The target was an Fe-S oxidoreductase from Anaerobacillus, possibly just one domain of it.

Target sequence: MALNLRMDHKTKTWIKKKGNYLTIKTVRVAGCCVGRPIDLLTKVGKPNELKMFHQISLDDITVYVQKGVNFKNDQITLNLFGIGLFKIITAEATSRF

Starting nanobody, numbered sequentially along the chain: QVQLQESGGGLVQPGGSLRLSCAASGSTSSIVITGWYRQVPGKERELVATIDLGDNTNFADSARGRFTISRGNAKNTVYLQMNNLKPEDTAVYYCWSILRGEYNRQTWGQGTQVTVSS

All the structures and binding effects here, however believable, were computed rather than measured.

## Variant 1: L53G

We begin in the binder's CDR2, where L53G removed a leucine side chain that had no lasting contact with the target. Predicted binding was stronger. Gly53 only grazed target Phe86, but the binder's Val32 and Asp52 now rested against that ring, and Asp52 hydrogen-bonded to the backbone of target Ile83. Glycine's small size and flexibility probably let the loop settle closer. L53G was carried forward.

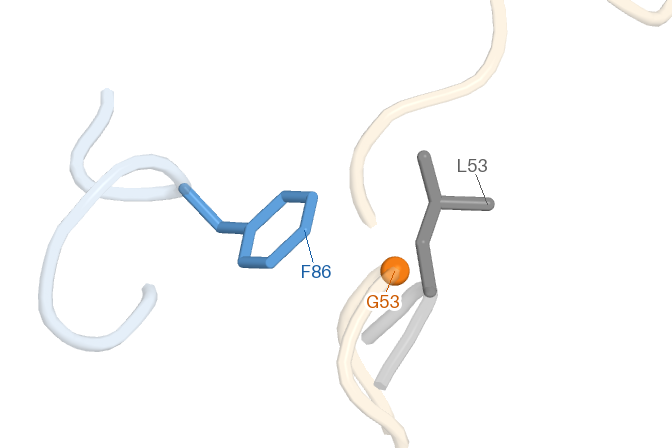
L53G is shown beside target Phe86, with the old side chain in gray, the new residue in orange and the target in blue. The close-ups each come from a single predicted structure, whose polar contacts are dashed; the text goes by what most predictions agree on, which may be fewer bonds.

## Variant 2: Y103D

In CDR3, Y103D replaced a tyrosine that lay against target Thr23, Lys25, Leu41, Thr42 and Lys43. This variant came out far behind the best design so far in the prediction, and it could not be placed reliably on the target. Aspartate might seem a natural partner for the lysines, but their long hydrocarbon stems, together with the leucine, probably suited a broad ring better than a short, charged group.

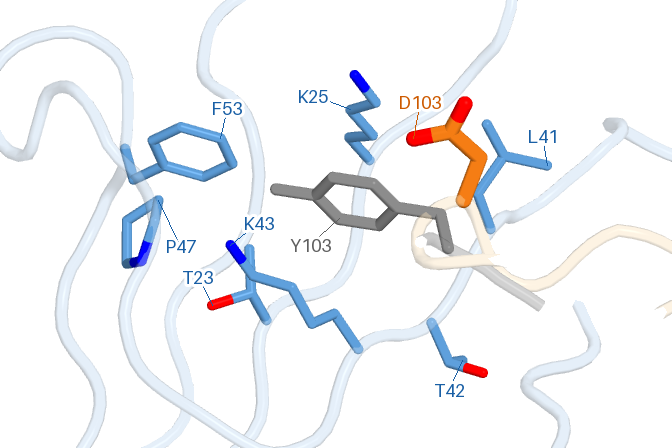
Y103D is overlaid on the earlier pose, among target Thr23, Lys25, Leu41, Thr42 and Lys43.

## Variant 3: V32I, Y103N, R105F

V32I enlarged a CDR1 valine touching target Phe86 and Ile88. In CDR3, Y103N removed the ring from the patch around target Lys25 and Lys43, and R105F replaced an arginine that contacted target Leu41 and formed a salt bridge with Asp39. Predicted binding was much weaker, and no dependable pose emerged. Losing the ring and the charge pair was a plausible cause, though the mutations' effects could not be separated.

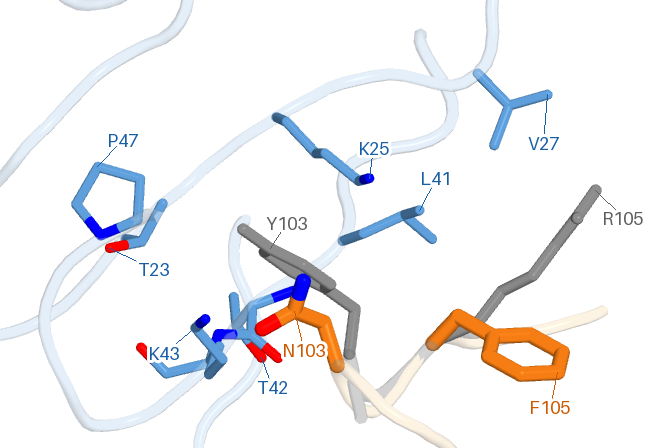
Y103N and R105F are superimposed on the earlier pose, near target Lys25, Val27, Leu41 and Lys43.

## Variant 4: I33W

The binder's Ile33, in CDR1, leaned on target Phe81, and I33W put the largest side chain there. The prediction placed this variant well behind the best design so far. Trp33 reached target Gly82 as well as Phe81, but binder Asp52 lost its contacts with target Ile83 and Phe86. The bulky indole may have propped the neighboring loop away from the surface.

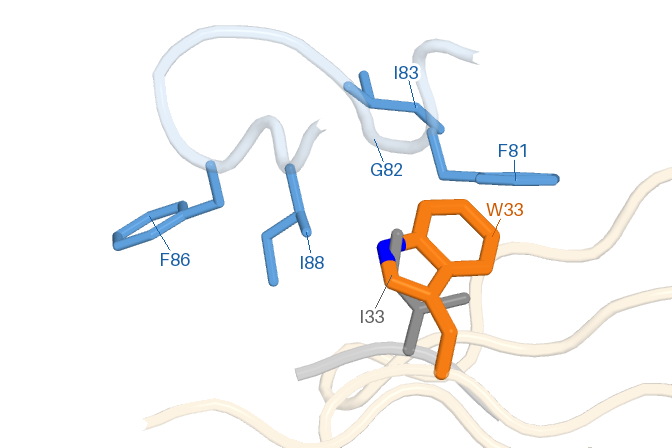
I33W appears with target Phe81, Gly82, Ile83, Phe86 and Ile88.

## Variant 5: G53A, E102L, Y103F

G53A added a methyl group where CDR2 brushed target Phe86. E102L replaced the CDR3 glutamate paired with target Lys43, and Y103F took the hydroxyl off the adjacent tyrosine, which covered the patch around target Leu41. Together they made predicted binding far weaker.

Phe103 kept the tyrosine's partners, but Leu102 hardly reached target Lys43, Ala53 had no stable contact, and binder Asp52 let go of target Ile83 and Phe86. Crowding in CDR2 was one possible explanation, although none of these mutations was tested alone.

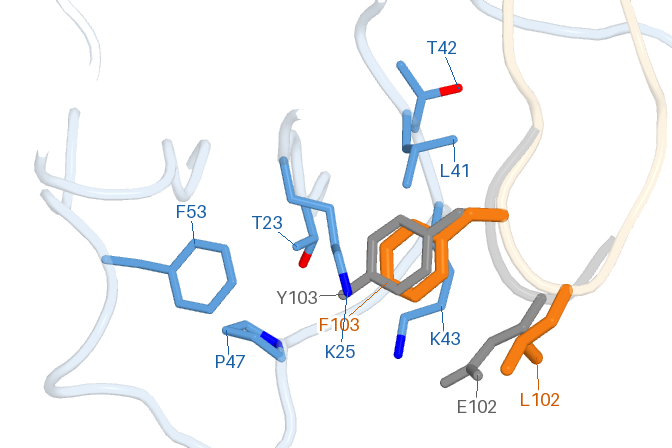
Y103F and E102L are seen against target Thr23, Lys25, Leu41, Thr42 and Lys43.

## Variant 6: D52M, G53F, Y103V

D52M replaced the CDR2 aspartate that engaged target Ile83 and Phe86, and G53F put a ring where glycine had skimmed Phe86. Y103V shrank the tyrosine lying across target Lys25 and Lys43. The variant came out behind in the prediction.

The nanobody also adopted a different pose, with Met52 on target Leu41, Phe53 on target Val27 and Asp39, and Val103 just reaching target Asn79. The newly hydrophobic CDR2 seemed to have found another, less favorable resting place.

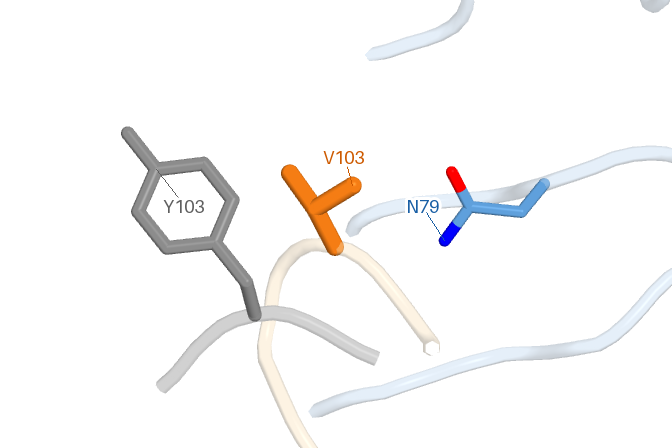
Y103V is shown near target Asn79, with the old binder overlaid on the new pose.

## Variant 7: I33L

I33L changed only the branching of the CDR1 side chain that sat on target Phe81. Predicted binding was weaker than for the best design so far. Leu33 touched target Phe81 and Ile83, but binder Val32 left target Ile88, and binder Asp52 lost target Ile83 and Phe86. Shape apparently mattered here even when size and hydrophobicity stayed alike.

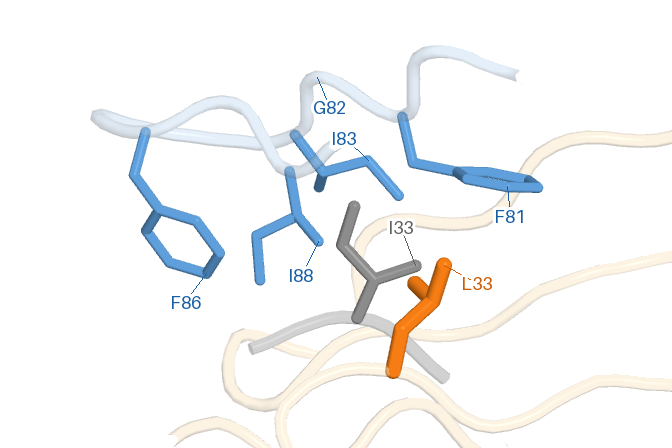
I33L is drawn with target Phe81, Ile83, Phe86 and Ile88.

## Variant 8: G54S, I98L, N104S

G54S altered a CDR2 glycine in faint contact with target Phe86. In CDR3, I98L reshaped the side chain nestled among target Phe81, Ile88 and Thr90, while N104S shortened a residue that touched target Ile88 and shared a backbone hydrogen bond with Thr42. This combination fell far behind in the prediction and gave no trustworthy pose. Poorer packing around target Ile88 may have contributed, but there were no reliable contacts to confirm it.

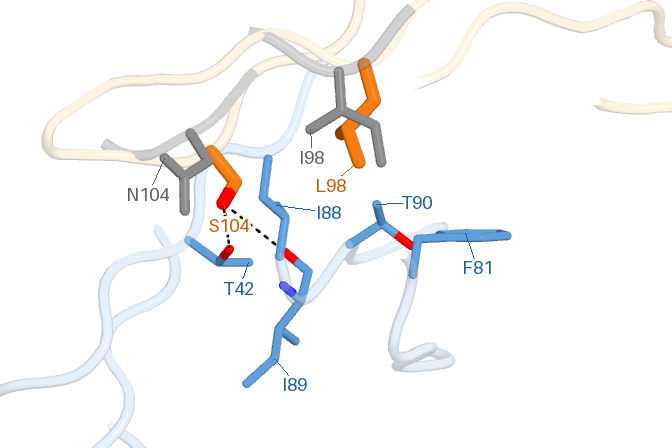
N104S and I98L appear beside target Thr42, Phe81, Ile88 and Thr90.

## Variant 9: Y103Q

Y103Q put a neutral, flexible amide in place of the CDR3 ring that spanned target Thr23, Lys25 and Leu41 through Lys43. The result was much weaker predicted binding, with no well-defined placement on the target. Since glutamine fared as poorly as aspartate, the missing ring looked a likelier cause than the negative charge introduced earlier.

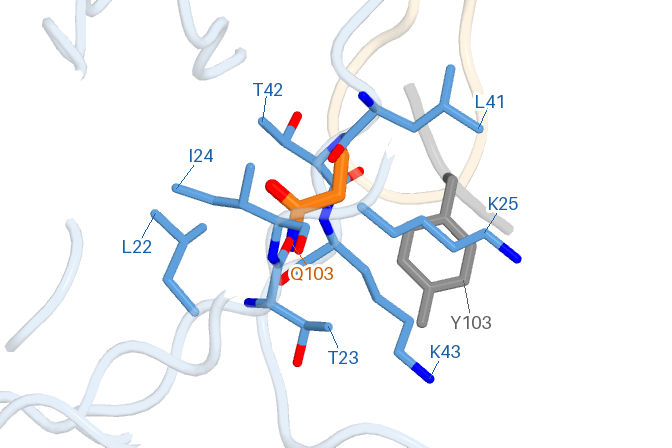
Y103Q is laid over the earlier pose, beside target Thr23, Lys25, Leu41, Thr42 and Lys43.

## Variant 10: N56V

The binder's Asn56, in CDR2, rested on target Ile83, and N56V made it hydrophobic. In the prediction, the variant finished behind the best design so far. Val56 still met target Ile83, but binder Val32 and Asp52 came away from target Phe86, and Asp52 lost its hydrogen bond. Valine branches close to the backbone, so it may have distorted the loop despite suiting its partner chemically.

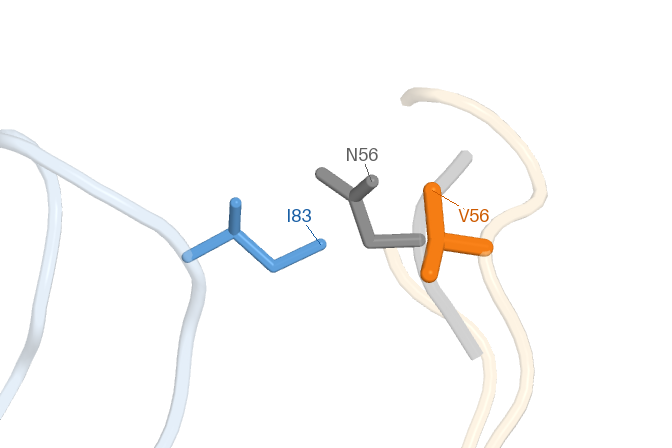
N56V is shown next to target Ile83.

## Variant 11: I33F, G54D, N104Q

I33F placed an aromatic ring at the CDR1 contact with target Phe81, and G54D added charge where CDR2 grazed target Phe86. N104Q lengthened the CDR3 residue that met target Thr42 and Ile88. Predicted binding was weaker by a wide margin, and the pose was too uncertain to interpret. Excess bulk at binder position 33 would be consistent with I33W, but either other mutation could have contributed.

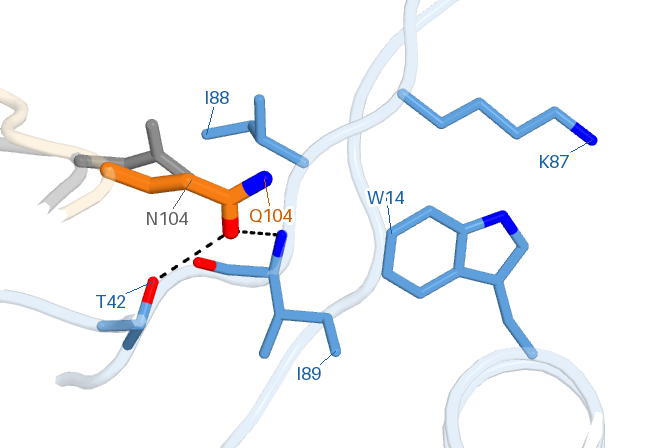
N104Q is pictured with target Trp14, Thr42, Lys87, Ile88 and Ile89.

## Variant 12: D52R, N104L, Q106N

D52R reversed the charge of the CDR2 residue contacting target Ile83 and Phe86, and N104L made the CDR3 residue beside target Thr42 and Ile88 hydrophobic. Q106N shortened a CDR3 glutamine that lay on target Thr90 and hydrogen-bonded to the backbone of Ala91. The trio came out behind in the prediction.

Leu104 preserved the old contacts, and Asn106 kept the bond to target Ala91 while trading Thr90 for a backbone pairing with Leu40. Framework Arg45 gained target Pro37, Ala93 and Thr94. However, Arg52 merely leaned on target Ile83, and binder Val32 and Asn56 lost their packing. Losses around CDR1 and CDR2 perhaps outweighed the gains.

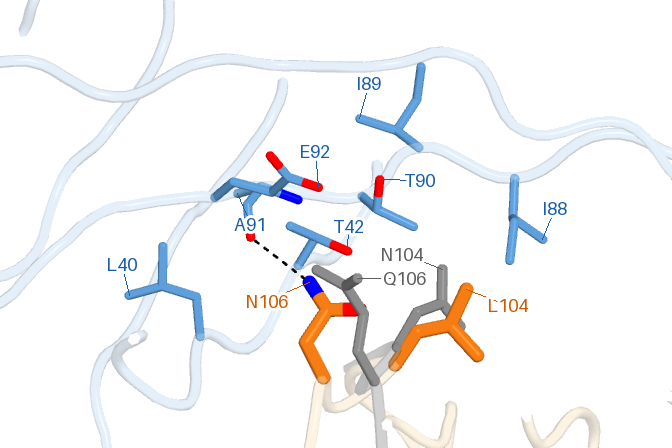
N104L and Q106N are shown among target Leu40, Thr42, Ile88, Thr90 and Ala91.

## Variant 13: Q106S

Q106S, on its own, put a small serine in place of the CDR3 glutamine that contacted target Thr90 and Ala91. This variant came out ahead of the best design so far in the prediction.

Ser106 gave up target Thr90, kept the bond to Ala91 and formed a main-chain hydrogen bond with the backbone of Leu40. Framework Glu44 gained a salt bridge to target Arg6. Binder Val32 shifted from target Phe86 and Ile88 to Ile83, which binder Ile33 now also touched, while binder Asp52 lost its hydrogen bond. A shorter side chain probably let CDR3 draw closer to the target strand. Q106S was carried forward with L53G.

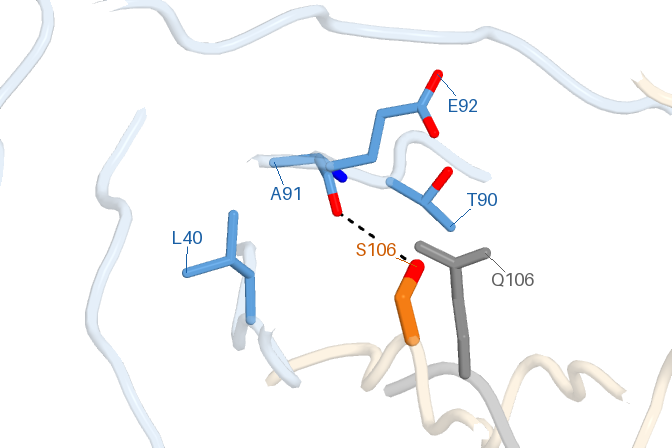
Q106S appears with target Leu40, Thr90, Ala91 and Glu92.

## Variant 14: I33T, R100K, Y103K

I33T made the CDR1 contact with target Phe81 and Ile83 more polar. In CDR3, R100K replaced an arginine lying on target Ile88, and Y103K replaced the ring on target Lys25 and Lys43. Predicted binding became far weaker, and no convincing pose was found. A positive charge facing lysines, along with lost hydrophobic surface, offered a reasonable but unproven explanation.

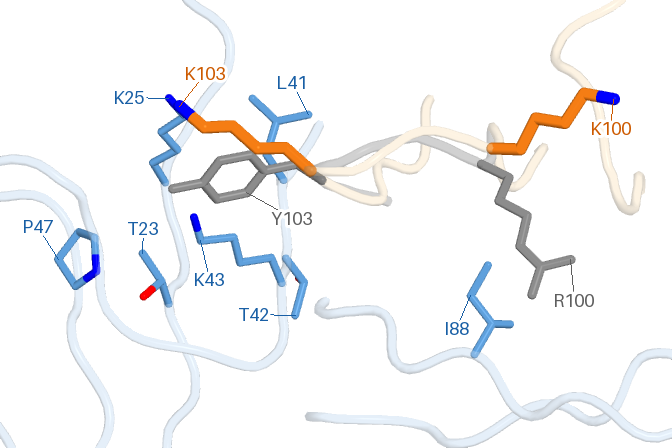
Y103K and R100K are overlaid on the earlier pose, near target Lys25, Leu41, Lys43 and Ile88.

## Variant 15: I98V

I98V trimmed one carbon from the CDR3 isoleucine touching target Phe81, Ile88 and Thr90. Predicted binding was essentially unchanged, and the mutation was not kept. Val98 held target Ile88 and Thr90 but lost Phe81. Meanwhile, binder Glu102 settled against target Lys43, and binder Trp108 hydrogen-bonded to the backbone of target Ile38, which may have made up the difference.

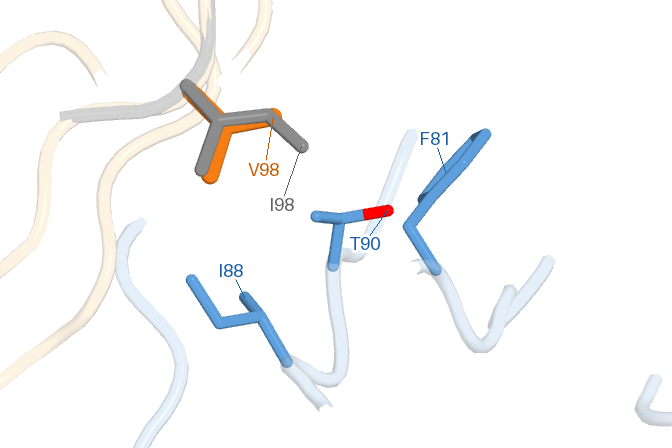
I98V is seen beside target Phe81, Ile88 and Thr90.

## Variant 16: D52T, L99I, S106Q

D52T in CDR2 and L99I in CDR3 changed residues that had no persistent target contact at this stage. S106Q restored glutamine where serine bonded to target Leu40 and Ala91. The prediction left this variant far behind the best design so far.

Thr52 and Ile99 found no regular partners. Gln106 regained target Thr90 but lost the backbone pairing with Leu40. The salt bridge to target Arg6 disappeared too, as did CDR1's packing on target Ile83. This reversal suggested that glutamine was partly responsible, though the other mutations could have affected loop shape.

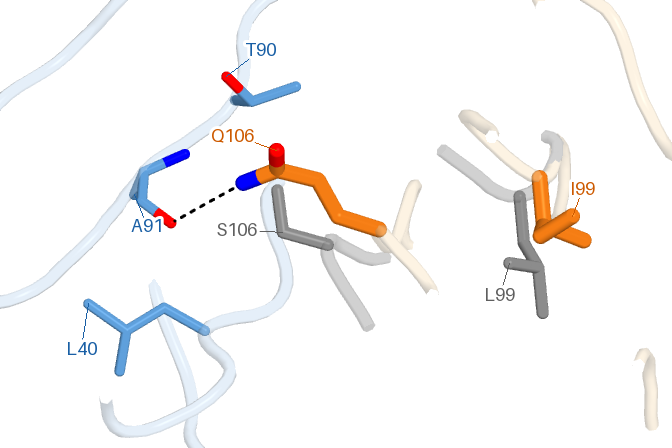
S106Q and L99I are drawn with target Leu40, Thr90 and Ala91.

## Variant 17: D52A

D52A removed the carboxylate from the CDR2 aspartate, which no longer had a consistent partner on the target. The variant came out about level in the prediction and was not carried forward. Ala52 was similarly unengaged, and binder Ser106 lost its bond to target Ala91. Neither that bond nor the aspartate appeared essential in this design.

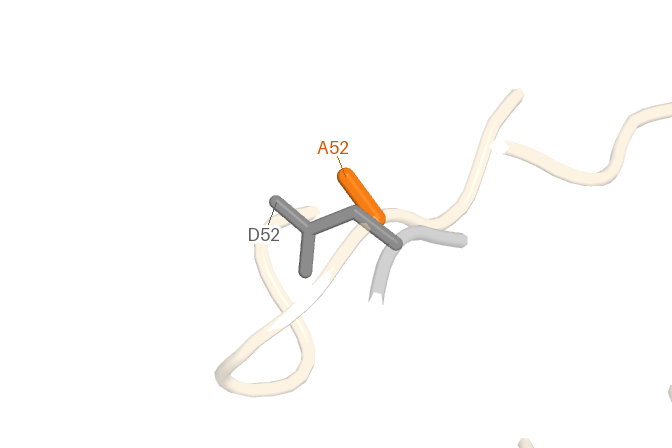
D52A is shown with no target residue near enough to draw.

## Variant 18: E102V

E102V exchanged the CDR3 glutamate salt-bridged to target Lys43 for an uncharged valine. Predicted binding stayed about the same, so glutamate was retained. Val102 scarcely touched the lysine, and the bond from binder Ser106 to target Ala91 was absent. The salt bridge probably contributed little, as is common when water competes for both charges.

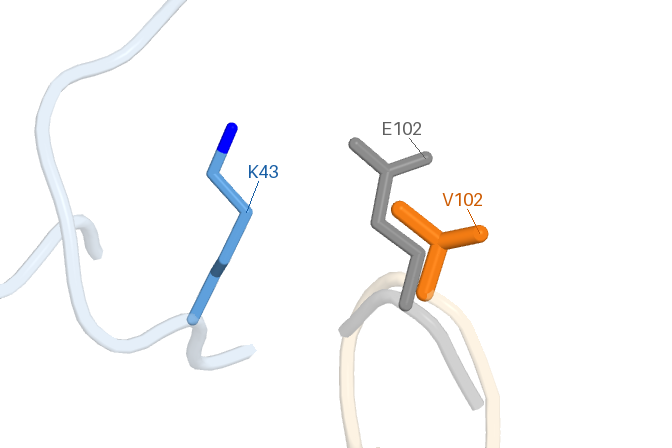
E102V is pictured beside target Lys43.

## Variant 19: T34S, Y103W, N104F

T34S changed a CDR1 threonine without a stable target contact. Y103W enlarged the CDR3 ring on target Thr23, Lys25, Leu41, Thr42 and Lys43, and N104F replaced the asparagine that touched target Ile88 and paired with the backbone of Thr42. Predicted binding was stronger than for the best design so far, and all three mutations were kept.

Trp103 and Phe104 retained their predecessors' partners, Ser34 remained unengaged, and binder Ser106 lost its bond to target Ala91. The contacts alone did not explain the gain. Larger aromatic surfaces may have covered the same patches more fully, but no single mutation could be credited.

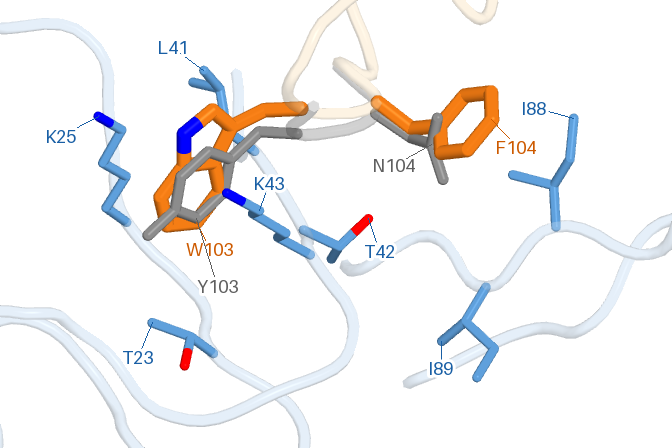
Y103W and N104F appear against target Thr23, Lys25, Leu41, Thr42, Lys43 and Ile88.

## The resulting design

Variant 19 was the best design overall. It carried T34S, L53G, Y103W, N104F and Q106S, and it came out far ahead of the starting nanobody in the prediction, with a confidently modelled interface.

Final sequence: QVQLQESGGGLVQPGGSLRLSCAASGSTSSIVISGWYRQVPGKERELVATIDGGDNTNFADSARGRFTISRGNAKNTVYLQMNNLKPEDTAVYYCWSILRGEWFRSTWGQGTQVTVSS

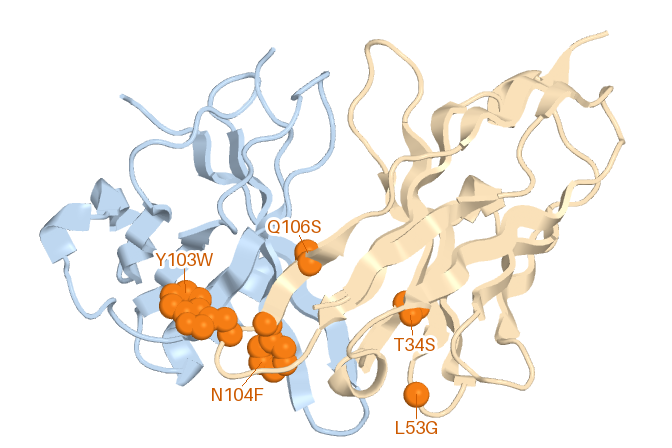
The whole final complex shows the target in pale blue and the binder in pale orange, with side chains that differ from the start as orange spheres.

## What this target wanted from a binder

The predictions favored an interface centered on CDR3, with a large aromatic residue at binder position 103 covering target Thr23, Lys25 and Leu41 through Lys43. Every variant without a ring there fell behind. They also favored backbone pairing from binder positions 104 and 106 to target Thr42 and Leu40, with a small serine at 106 and, in the best combination, phenylalanine at 104 against target Ile88.

Around target Phe81, Ile83 and Ile88, the preferred design used compact hydrophobic side chains at binder positions 32, 33 and 98, supported by Trp96. Isoleucine did best at 33, valine was tolerated at 98, and glycine was favored nearby at 53. Binder Arg105, Glu44 and Arg45 paired with target Asp39, Arg6 and Glu92, respectively, though none was tested alone. The charges at binder positions 52 and 102 each seemed dispensable.

The predictions argued against removing the binder's ring at 103, enlarging or rebranching Ile33, placing valine at 56, and keeping leucine at 53 or glutamine at 106.